The surface covered by this nanobody lay on a universal stress protein and was made up of a helix face, a protruding loop rich in aromatic side chains, and a neighbouring patch of strand ends and acidic loop residues. Nothing was measured at the bench: every structure and outcome here is a prediction.

The target sequence: MYQRILVPVDDSETSHRALDEAIKFAQDQRAKVRLISVVDLAQFSWGGTEFLDTADLQASLRDAGRKTLQEAQARLKALAVEAETQLVETWGGRVANLIVQEAASWQADIIVMGTHGWSGLDHLILGSVAEGVVRISDVPILMIRSRR

The starting nanobody: QVQLVESGGGVVQTGDSLMLSCTVSGHLSNFSILGWFRQTPRKQREFVAAIFWGGPTGIYGNSVKGRFTVSRDNAKNMVYLRMNSLKPEDTAVYFCAVRPFSLLGGFSEPDYSYWGQGTQVTVSS

Predicted complex (target, then binder):
């Protein structure tokens, strides 16, 4: 039924659990998986410091994204699930929009994702990215919560 | 959730080298950025150096570029700051910090971070 599964990953616990469910789903459906990681290359500030020499920051963000995708892909390969990867770069764009755009351009049948990213704000049912994807997606979404 | 403990501070002479360590308790994603800040009684907290947990490239403040090196050891859950050619102006309390940086499922919160308690570095003239 589902043949093309899009899985956004960010190396969070919830993202890892979403990946686990996506693997089961892909094995059951004999589906292809596309893993994406979104990196925002816009200017970055931390602790009152604005990082104006952004080349090193951008390189570091790309490296973190590539490493996340490589680790996720290796996990799928170990379980005989075919997966392709895409690093999605943005300069200030909304992450939910980019996920939905990638689903459309790759013709995904379903998006499998975690309810929260790294921050895991426990008082909310959905993180802001997950909520955004739910609001604008044209395809079914399988949401995975982290264990308590 | 994330706890940071700095070590390696002390009193050294101008021109000496010193290495600070930061032990991290808790899980870190590849997108976590870890950094060093320093504080003197008379000045605002100053950015020193940073490194992503998932990448090798250090990012440096202008006052320390070329003299300091930030590095990490993921297997040991540690971040280091090697400080060479120390000057009296480097005297400060040095803080290790981490900023979780997620593009997926997280909030678009302004700068939030976990901070260590700091370690004193004193450089005598």
């Amino acid at each position: 039924m589902y043949q093309r599964i899009l899985v956004p990953v960010d190396d969070s616990e919830t993202s890892h659990r979403a990946l686990d469910e996506a693997i089961k789903f892909a094995q059951d459906q004999r589906a292809k998986v596309r893993l994406i990681s979104v990196v925002d290359l816009a200017q970055f500030s931390w602790g009152g410091t604005e990082f104006l020499d952004t080349a090193d920051l951008q390189a570091s963000l790309r490296d973190a994204g590539r490493k996340t995708l490589q680790e996720a892909q290796a996990r799928l390969k170990a379980l005989a699930v075919e997966a392709e990867t895409q690093l999605v770069e943005t300069w200030g764009g909304r992450v939910a929009n980019l996920i939905v755009q990638e689903a459309a351009s790759w013709q995904a049948d379903i998006i499998v994702m975690g309810t929260h990213g790294w921050s895991g704000l426990d008082h909310l049912i959905l993180g802001s990215v997950a909520e955004g994807v739910v609001r604008i997606s044209d395809v079914p979404i399988l949401m995975i919560r982290s264990r308590r | 959730q994330v706890q940071l403990v700095e070590s390696g501070g002390g009193v050294v002479q101008t021109g000496d080298s010193l290495m600070l360590s930061c032990t991290v308790s808790g899980h870190l994603s590849n997108f976590s950025i870890l950094g060093w800040f320093r504080q003197t009684p008379r000045k605002q907290r100053e950015f020193v150096a940073a490194i992503f947990w998932g990448g090798p490239t250090g990012i440096y403040g202008n006052s320390v570029k070329g003299r300091f090196t930030v590095s990490r050891d993921n297997a040991k859950n540690m971040v280091y700051l090697r400080m060479n050619s120390l000057k009296p102006e480097d005297t400060a309390v040095y803080f290790c910090a981490v900023r979780p940086f997620s593009l997926l499922g997280g909030f678009s919160e302004p700068d939030y971070s976990y901070w260590g308690q700091g370690t004193q570095v004193t450089v005598s003239s």

Residues are numbered sequentially along each chain, not by an antibody scheme. At the start, the binder's CDR1 lay near target Asp10 and Asp11, and its CDR2 followed the helix from Asp56 to Asp63. Framework and CDR residues together surrounded target Trp46. A script chose the mutations, all in the binder, and each round was built on the running best and compared with it.

Round one tried Ile33Leu in CDR1, where the isoleucine rested against target Phe44 and Trp46. The variant ranked about the same and was not kept. Leucine touched the same rings, and binder Phe31 picked up target Leu61. This spot seemed to accept either shape of a medium-sized aliphatic side chain.

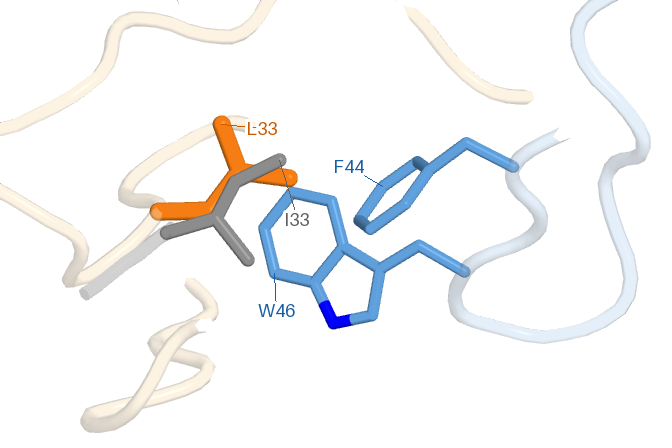
Ile33Leu beside target Phe44 and Trp46, with the old side chain gray, the new one orange and target residues blue. Here and below, any dashes link polar atoms that lie close in one sampled model; some don't hold up in repeat predictions, and the text doesn't count them.

Round two made Phe107Gly, removing a CDR3 ring that had no consistent contact with the target. The predicted effect was negative, and the mutation was dropped. The variant could not be placed reliably on the target. The contacts did not explain this, though a glycine here may have loosened the loop.

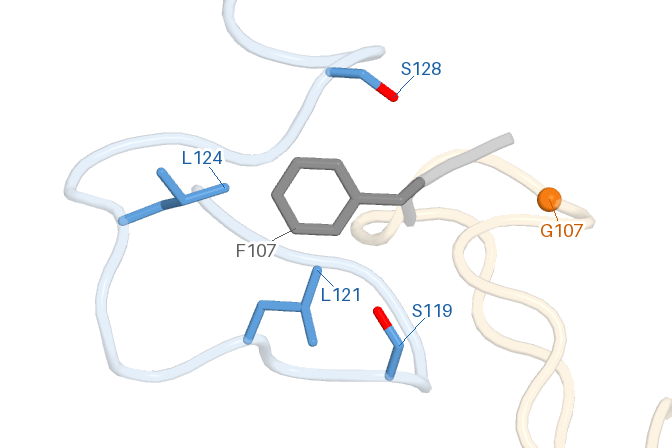
Phe107Gly laid onto the earlier design's pose, with target Ser119, Leu121, Leu124 and Ser128.

In round three came Ser29Asn + Phe101Gly. The CDR1 serine lay against target Asp11 and Trp118, while the CDR3 phenylalanine had no lasting partner. The pair ranked better and became the running best. Asn29 kept the serine's neighbours, and Gly101 grazed Trp118. Elsewhere, binder Asn30 settled against Asp11, Phe31 reached Leu61, and Leu104 formed a backbone hydrogen bond with Asp10. Shedding an idle ring may have let the loops sit closer, but the two mutations could not be credited separately.

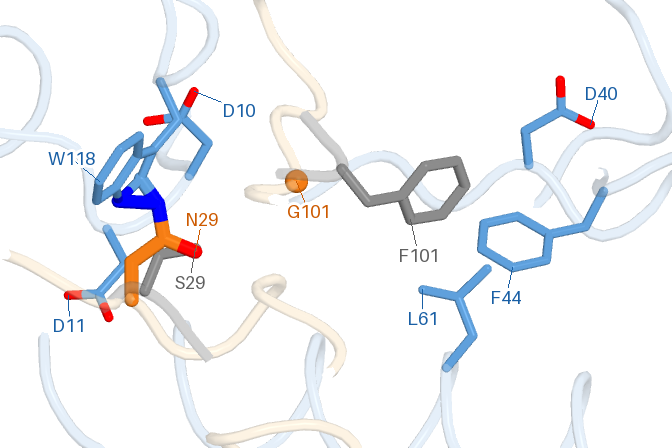
Ser29Asn + Phe101Gly, with target Asp10, Asp11, Asp40, Phe44, Leu61 and Trp118.

Round four enlarged two CDR1 residues with Leu28Trp + Phe31Tyr. Leu28 only brushed target Trp118, whereas Phe31 was nestled among Asp10, Leu61, Ala64, Gly65 and Thr68. By the model, this variant was less likely to bind, and it was set aside. Trp28 stayed at the fringe. Tyr31 gained a hydrogen bond to target Ser37 but lost Thr68, and binder Arg99 left target Phe44. The new bond may not have repaid the cost of burying a hydroxyl, or the tryptophan's bulk may have been the problem.

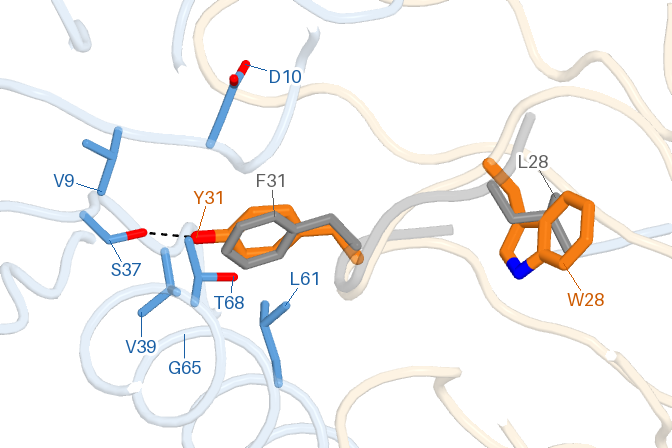
Leu28Trp + Phe31Tyr, with target Val9, Asp10, Ser37, Val39, Leu61, Gly65 and Thr68.

Round five moved to CDR2 with Phe52Leu + Gly54Val. Phe52 covered Leu57, Ser60 and Leu61 on the target helix, and Gly54 skimmed Asp63, Ala64 and Lys67. The result was expected to be a weaker binder and was discarded. Leu52 kept the same partners, Val54 lightly touched Ser60 and Lys67, and binder Thr57 gained Asp56. In CDR1, however, Asn30 lost hydrogen bonds to Asp11 and Glu71, and Phe31 lost Asp10. Reshaping CDR2 may have changed how the neighbouring loop was seated.

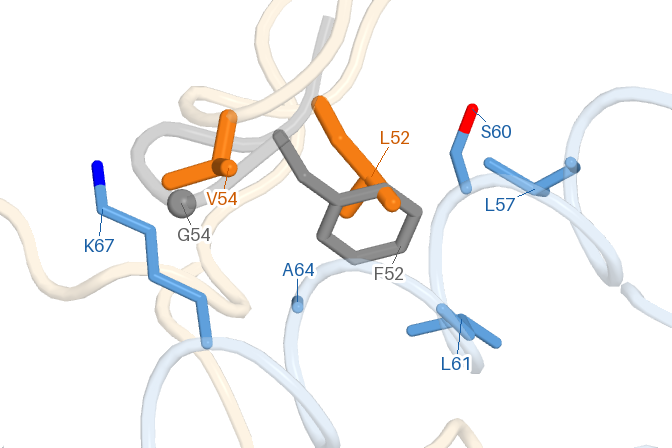
Phe52Leu + Gly54Val, with target Leu57, Ser60, Leu61, Ala64 and Lys67.

Phe107Ser + Glu109Arg followed in round six. In the running best, Phe107 now leaned on target Asp40 and Val95, and Glu109 hydrogen bonded to Ser128. The predicted effect was neutral, so the running best stayed. Neither new residue held a steady contact, which suggested that this stretch of CDR3 contributed little in that pose. Since serine was tolerated here, the missing ring alone probably did not account for round two.

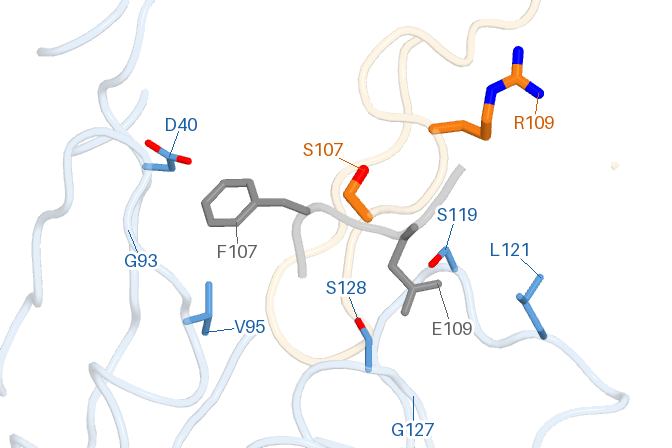
Phe107Ser + Glu109Arg, with target Asp40, Gly93, Val95, Ser119, Leu121, Gly127 and Ser128.

Round seven tested Leu34Phe + Gly35Glu at the end of CDR1, where both original residues made only glancing contact with target Trp46. This design ranked far worse and was abandoned. No dependable pose emerged. In nanobodies, the first of these positions usually points into the core and the second toward the framework face, which here received Trp46. The ring could therefore have strained the fold, and the glutamate could have crowded the tryptophan with a charged group.

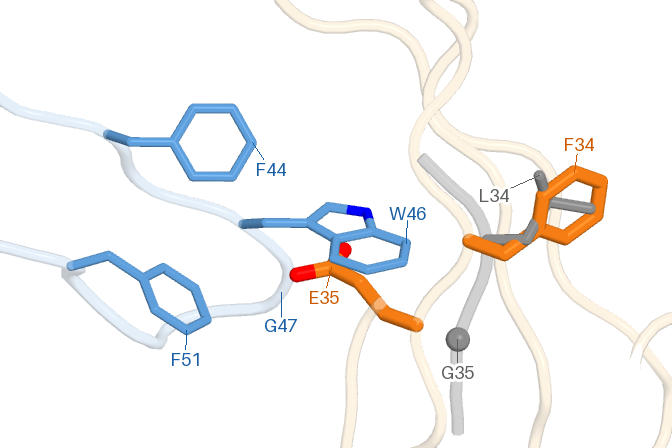
Leu34Phe + Gly35Glu laid onto the earlier design's pose, with target Phe44, Trp46, Gly47 and Phe51.

Round eight combined Leu34Tyr + Ser102Leu. Leu34 sat at the edge of target Trp46, while Ser102 in CDR3 hydrogen bonded to Asp10 and the Trp118 backbone and lay against Gly117 and Trp118. The variant was inferior by the score and went no further. Tyr34 still only grazed Trp46, and Leu102 found no stable partner. Binder Phe31, Ile33 and Ala50 lost their respective contacts with Leu61, Phe44 and Trp46. Leucine could not replace the serine's hydroxyl, and a ring at position 34 may again have disturbed the core.

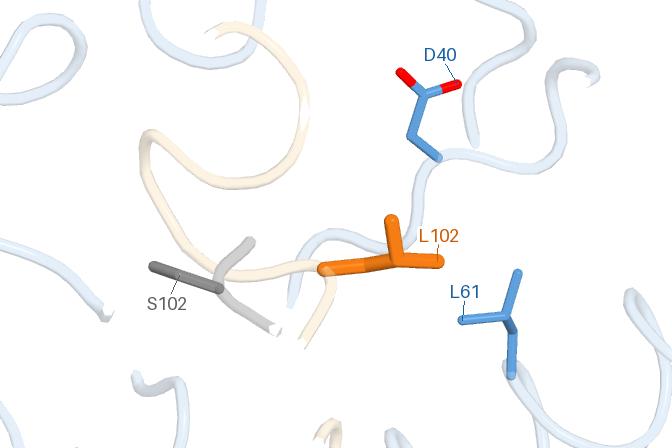
Ser102Leu with the old binder laid onto the new pose, alongside target Asp40 and Leu61.

Round nine brought Gly35Ile + Ile59Thr. Gly35 lay just within reach of target Trp46, and Ile59 in CDR2 pressed against Phe51, Asp56 and Leu57. The predicted effect was strongly negative, and neither mutation was retained. The model found no convincing arrangement of the complex. As in round seven, a side chain at position 35 may have taken room from Trp46, while threonine offered less nonpolar surface at position 59.

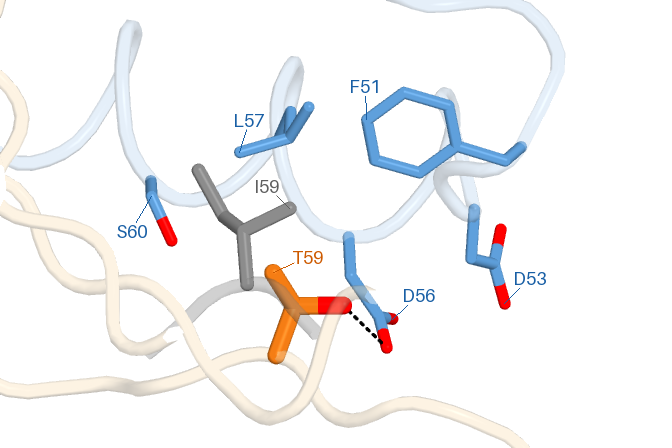
Ile59Thr, with target Phe51, Asp53, Asp56, Leu57 and Ser60.

Round ten placed two glycines in CDR3 through Pro100Gly + Ser108Gly. The proline rested on target Trp118, and the serine had no regular contact. Expected to be a stronger binder, this design took over as the running best. The pose shifted: Gly100 made no steady contact, Gly108 formed a backbone hydrogen bond with target Thr14, and binder Phe107 moved onto Pro8, Val9 and Asp10. Binder Leu104 gave up Pro8, Ala50 left Trp46, and Arg99 left Phe44. Added backbone freedom plausibly let the loop put its ring to better use, though neither glycine was tested alone.

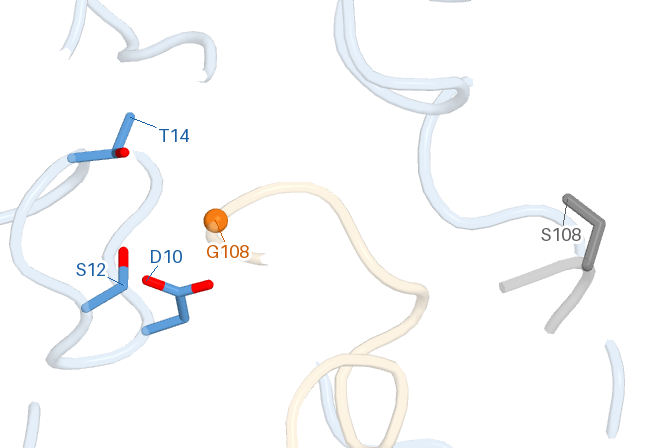
Ser108Gly with the old binder laid onto the new pose, alongside target Asp10, Ser12 and Thr14.

In round eleven the mutations were Ile59Lys + Phe107Tyr. Ile59 now touched target Leu52, Leu57 and Ser60, and Phe107 was tucked among Pro8, Val9, Asp10, Met113 and Val129. The model judged the variant much less likely to bind, and it was rejected. Its pose was too uncertain to interpret. Both mutations brought polar groups into largely nonpolar surroundings, and either could have been responsible.

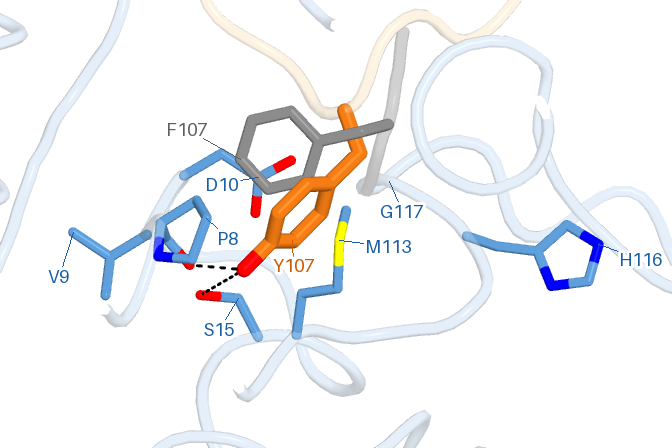
Phe107Tyr, with target Pro8, Val9, Asp10, Ser15, Met113, His116 and Gly117.

Round twelve tried Asn30Asp + Gly108Gln. Asn30 hydrogen bonded to target Asp11, Thr68 and Glu71, and Gly108 had its backbone bond to Thr14. The design was far inferior by the score and was not carried forward. It had no trustworthy pose. Aspartate lacks asparagine's side-chain hydrogen bond donor and would have put a negative charge between two target carboxylates. That was a likely cause, although the glutamine may also have fitted poorly.

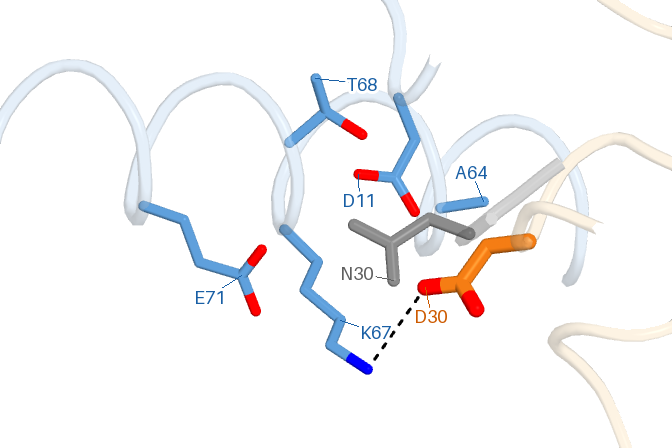
Asn30Asp, with target Asp11, Ala64, Lys67, Thr68 and Glu71.

Round thirteen made the single mutation Gly108Asp, replacing the glycine whose backbone bonded to target Thr14. The predicted effect was positive, making this the new running best. Asp108 hydrogen bonded to Thr115 and to the backbone of Ser128, Val129 and Ala130, while lying against Gly127 and Val129. Binder Phe107 also gained Val95. Target residues 128 to 130 begin a helix, where exposed backbone NH groups and a partial positive charge suit a carboxylate. The aspartate probably capped that helix, a job for which serine, glycine and glutamine are less well equipped.

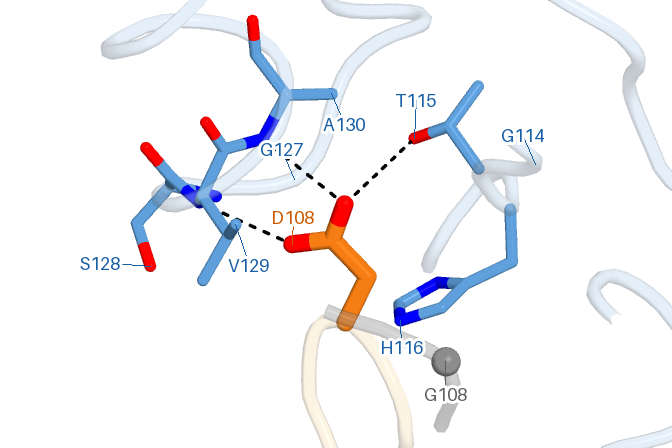
Gly108Asp, with target Gly114, Thr115, His116, Gly127, Ser128, Val129 and Ala130.

Asn29Ile + Phe52Tyr made up round fourteen. Asn29 sat against target Asp11, and Phe52 spanned Leu57, Ser60, Leu61 and Ala64. The variant was expected to be a much weaker binder and was dropped. The pose moved, with Ile29 adding Ser12 and Trp118 and Tyr52 losing Ala64. Binder Val2 and His27 reached Trp118, and Asn30 leaned on Lys67 in place of Asp11. Binder Leu104 lost Phe44, and Phe107 lost its backbone bond to Asp10. Either mutation may have tilted the nanobody toward Trp118 at the expense of more useful contacts.

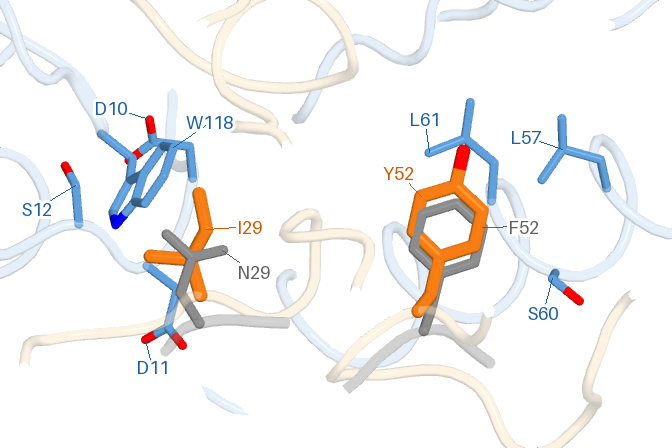
Asn29Ile + Phe52Tyr, with target Asp10, Asp11, Ser12, Leu57, Ser60, Leu61 and Trp118.

Round fifteen paired Thr57Ile + Ser113Asp. Thr57 in CDR2 brushed target Ser60, and Ser113 in CDR3 brushed Trp46. The model saw about the same likelihood of binding, so the running best stood. Ile57 met Ala59 and Ser60, with a backbone hydrogen bond to the latter, and Asp113 hydrogen bonded to Trp46, while binder Phe107 lost Val95. These new contacts at the rim were perhaps too exposed to add much.

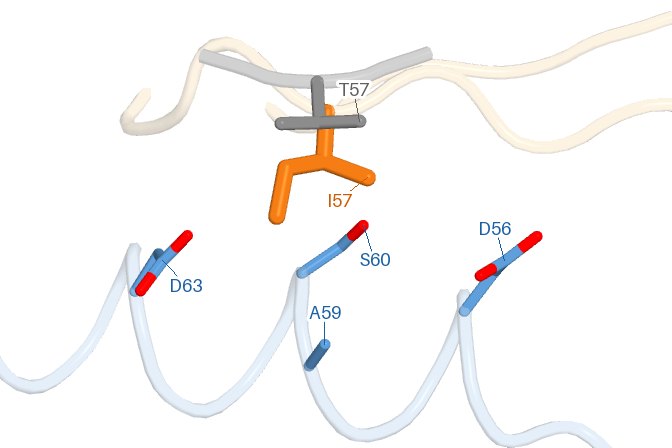
Thr57Ile, with target Asp56, Ala59, Ser60 and Asp63.

The overall best was the design from round thirteen, carrying Ser29Asn + Pro100Gly + Phe101Gly + Ser108Asp relative to the start. It ranked far better than the starting nanobody, and its interface was predicted with confidence.

The final sequence: QVQLVESGGGVVQTGDSLMLSCTVSGHLNNFSILGWFRQTPRKQREFVAAIFWGGPTGIYGNSVKGRFTVSRDNAKNMVYLRMNSLKPEDTAVYFCAVRGGSLLGGFDEPDYSYWGQGTQVTVSS

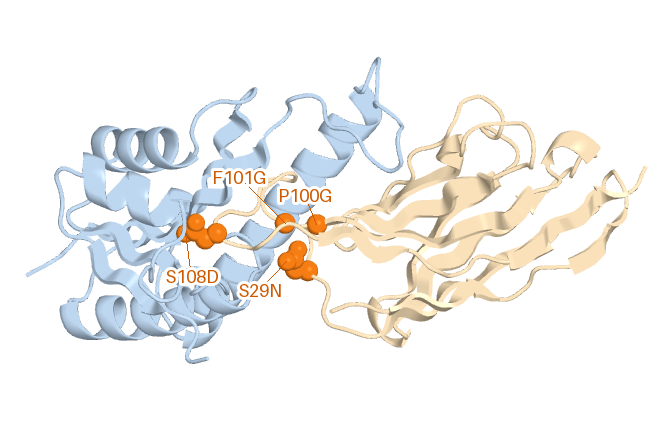
The final complex, with the target pale blue, the binder pale orange and side chains that differ from the start as orange spheres.

The predictions favored a binder with an aspartate at position 108 to meet the start of the target helix at Ser128, the only gain traced to a single mutation. They also favored a CDR3 with glycines at positions 100 and 101, in which Phe107 reached target Pro8, Val9 and Val129. In CDR1, the preferred design had a small polar residue at position 29 and a neutral hydrogen bond donor, Asn30, between target Asp11 and Glu71. Binder Phe31, Phe52 and Ile59 supplied nonpolar cover for the helix carrying Leu57 and Leu61. Target Trp46 was enclosed by binder Ile33, Phe37, Ala97 and Arg99, with Gly35 apparently leaving it room and leucine tolerated at position 33.

The changes to avoid came from paired mutations and so were less certain. The model disfavored designs with an acid at binder position 30, a ring at 34, a side chain at 35, a polar residue at 59, or tyrosine in place of the phenylalanines at 31, 52 and 107.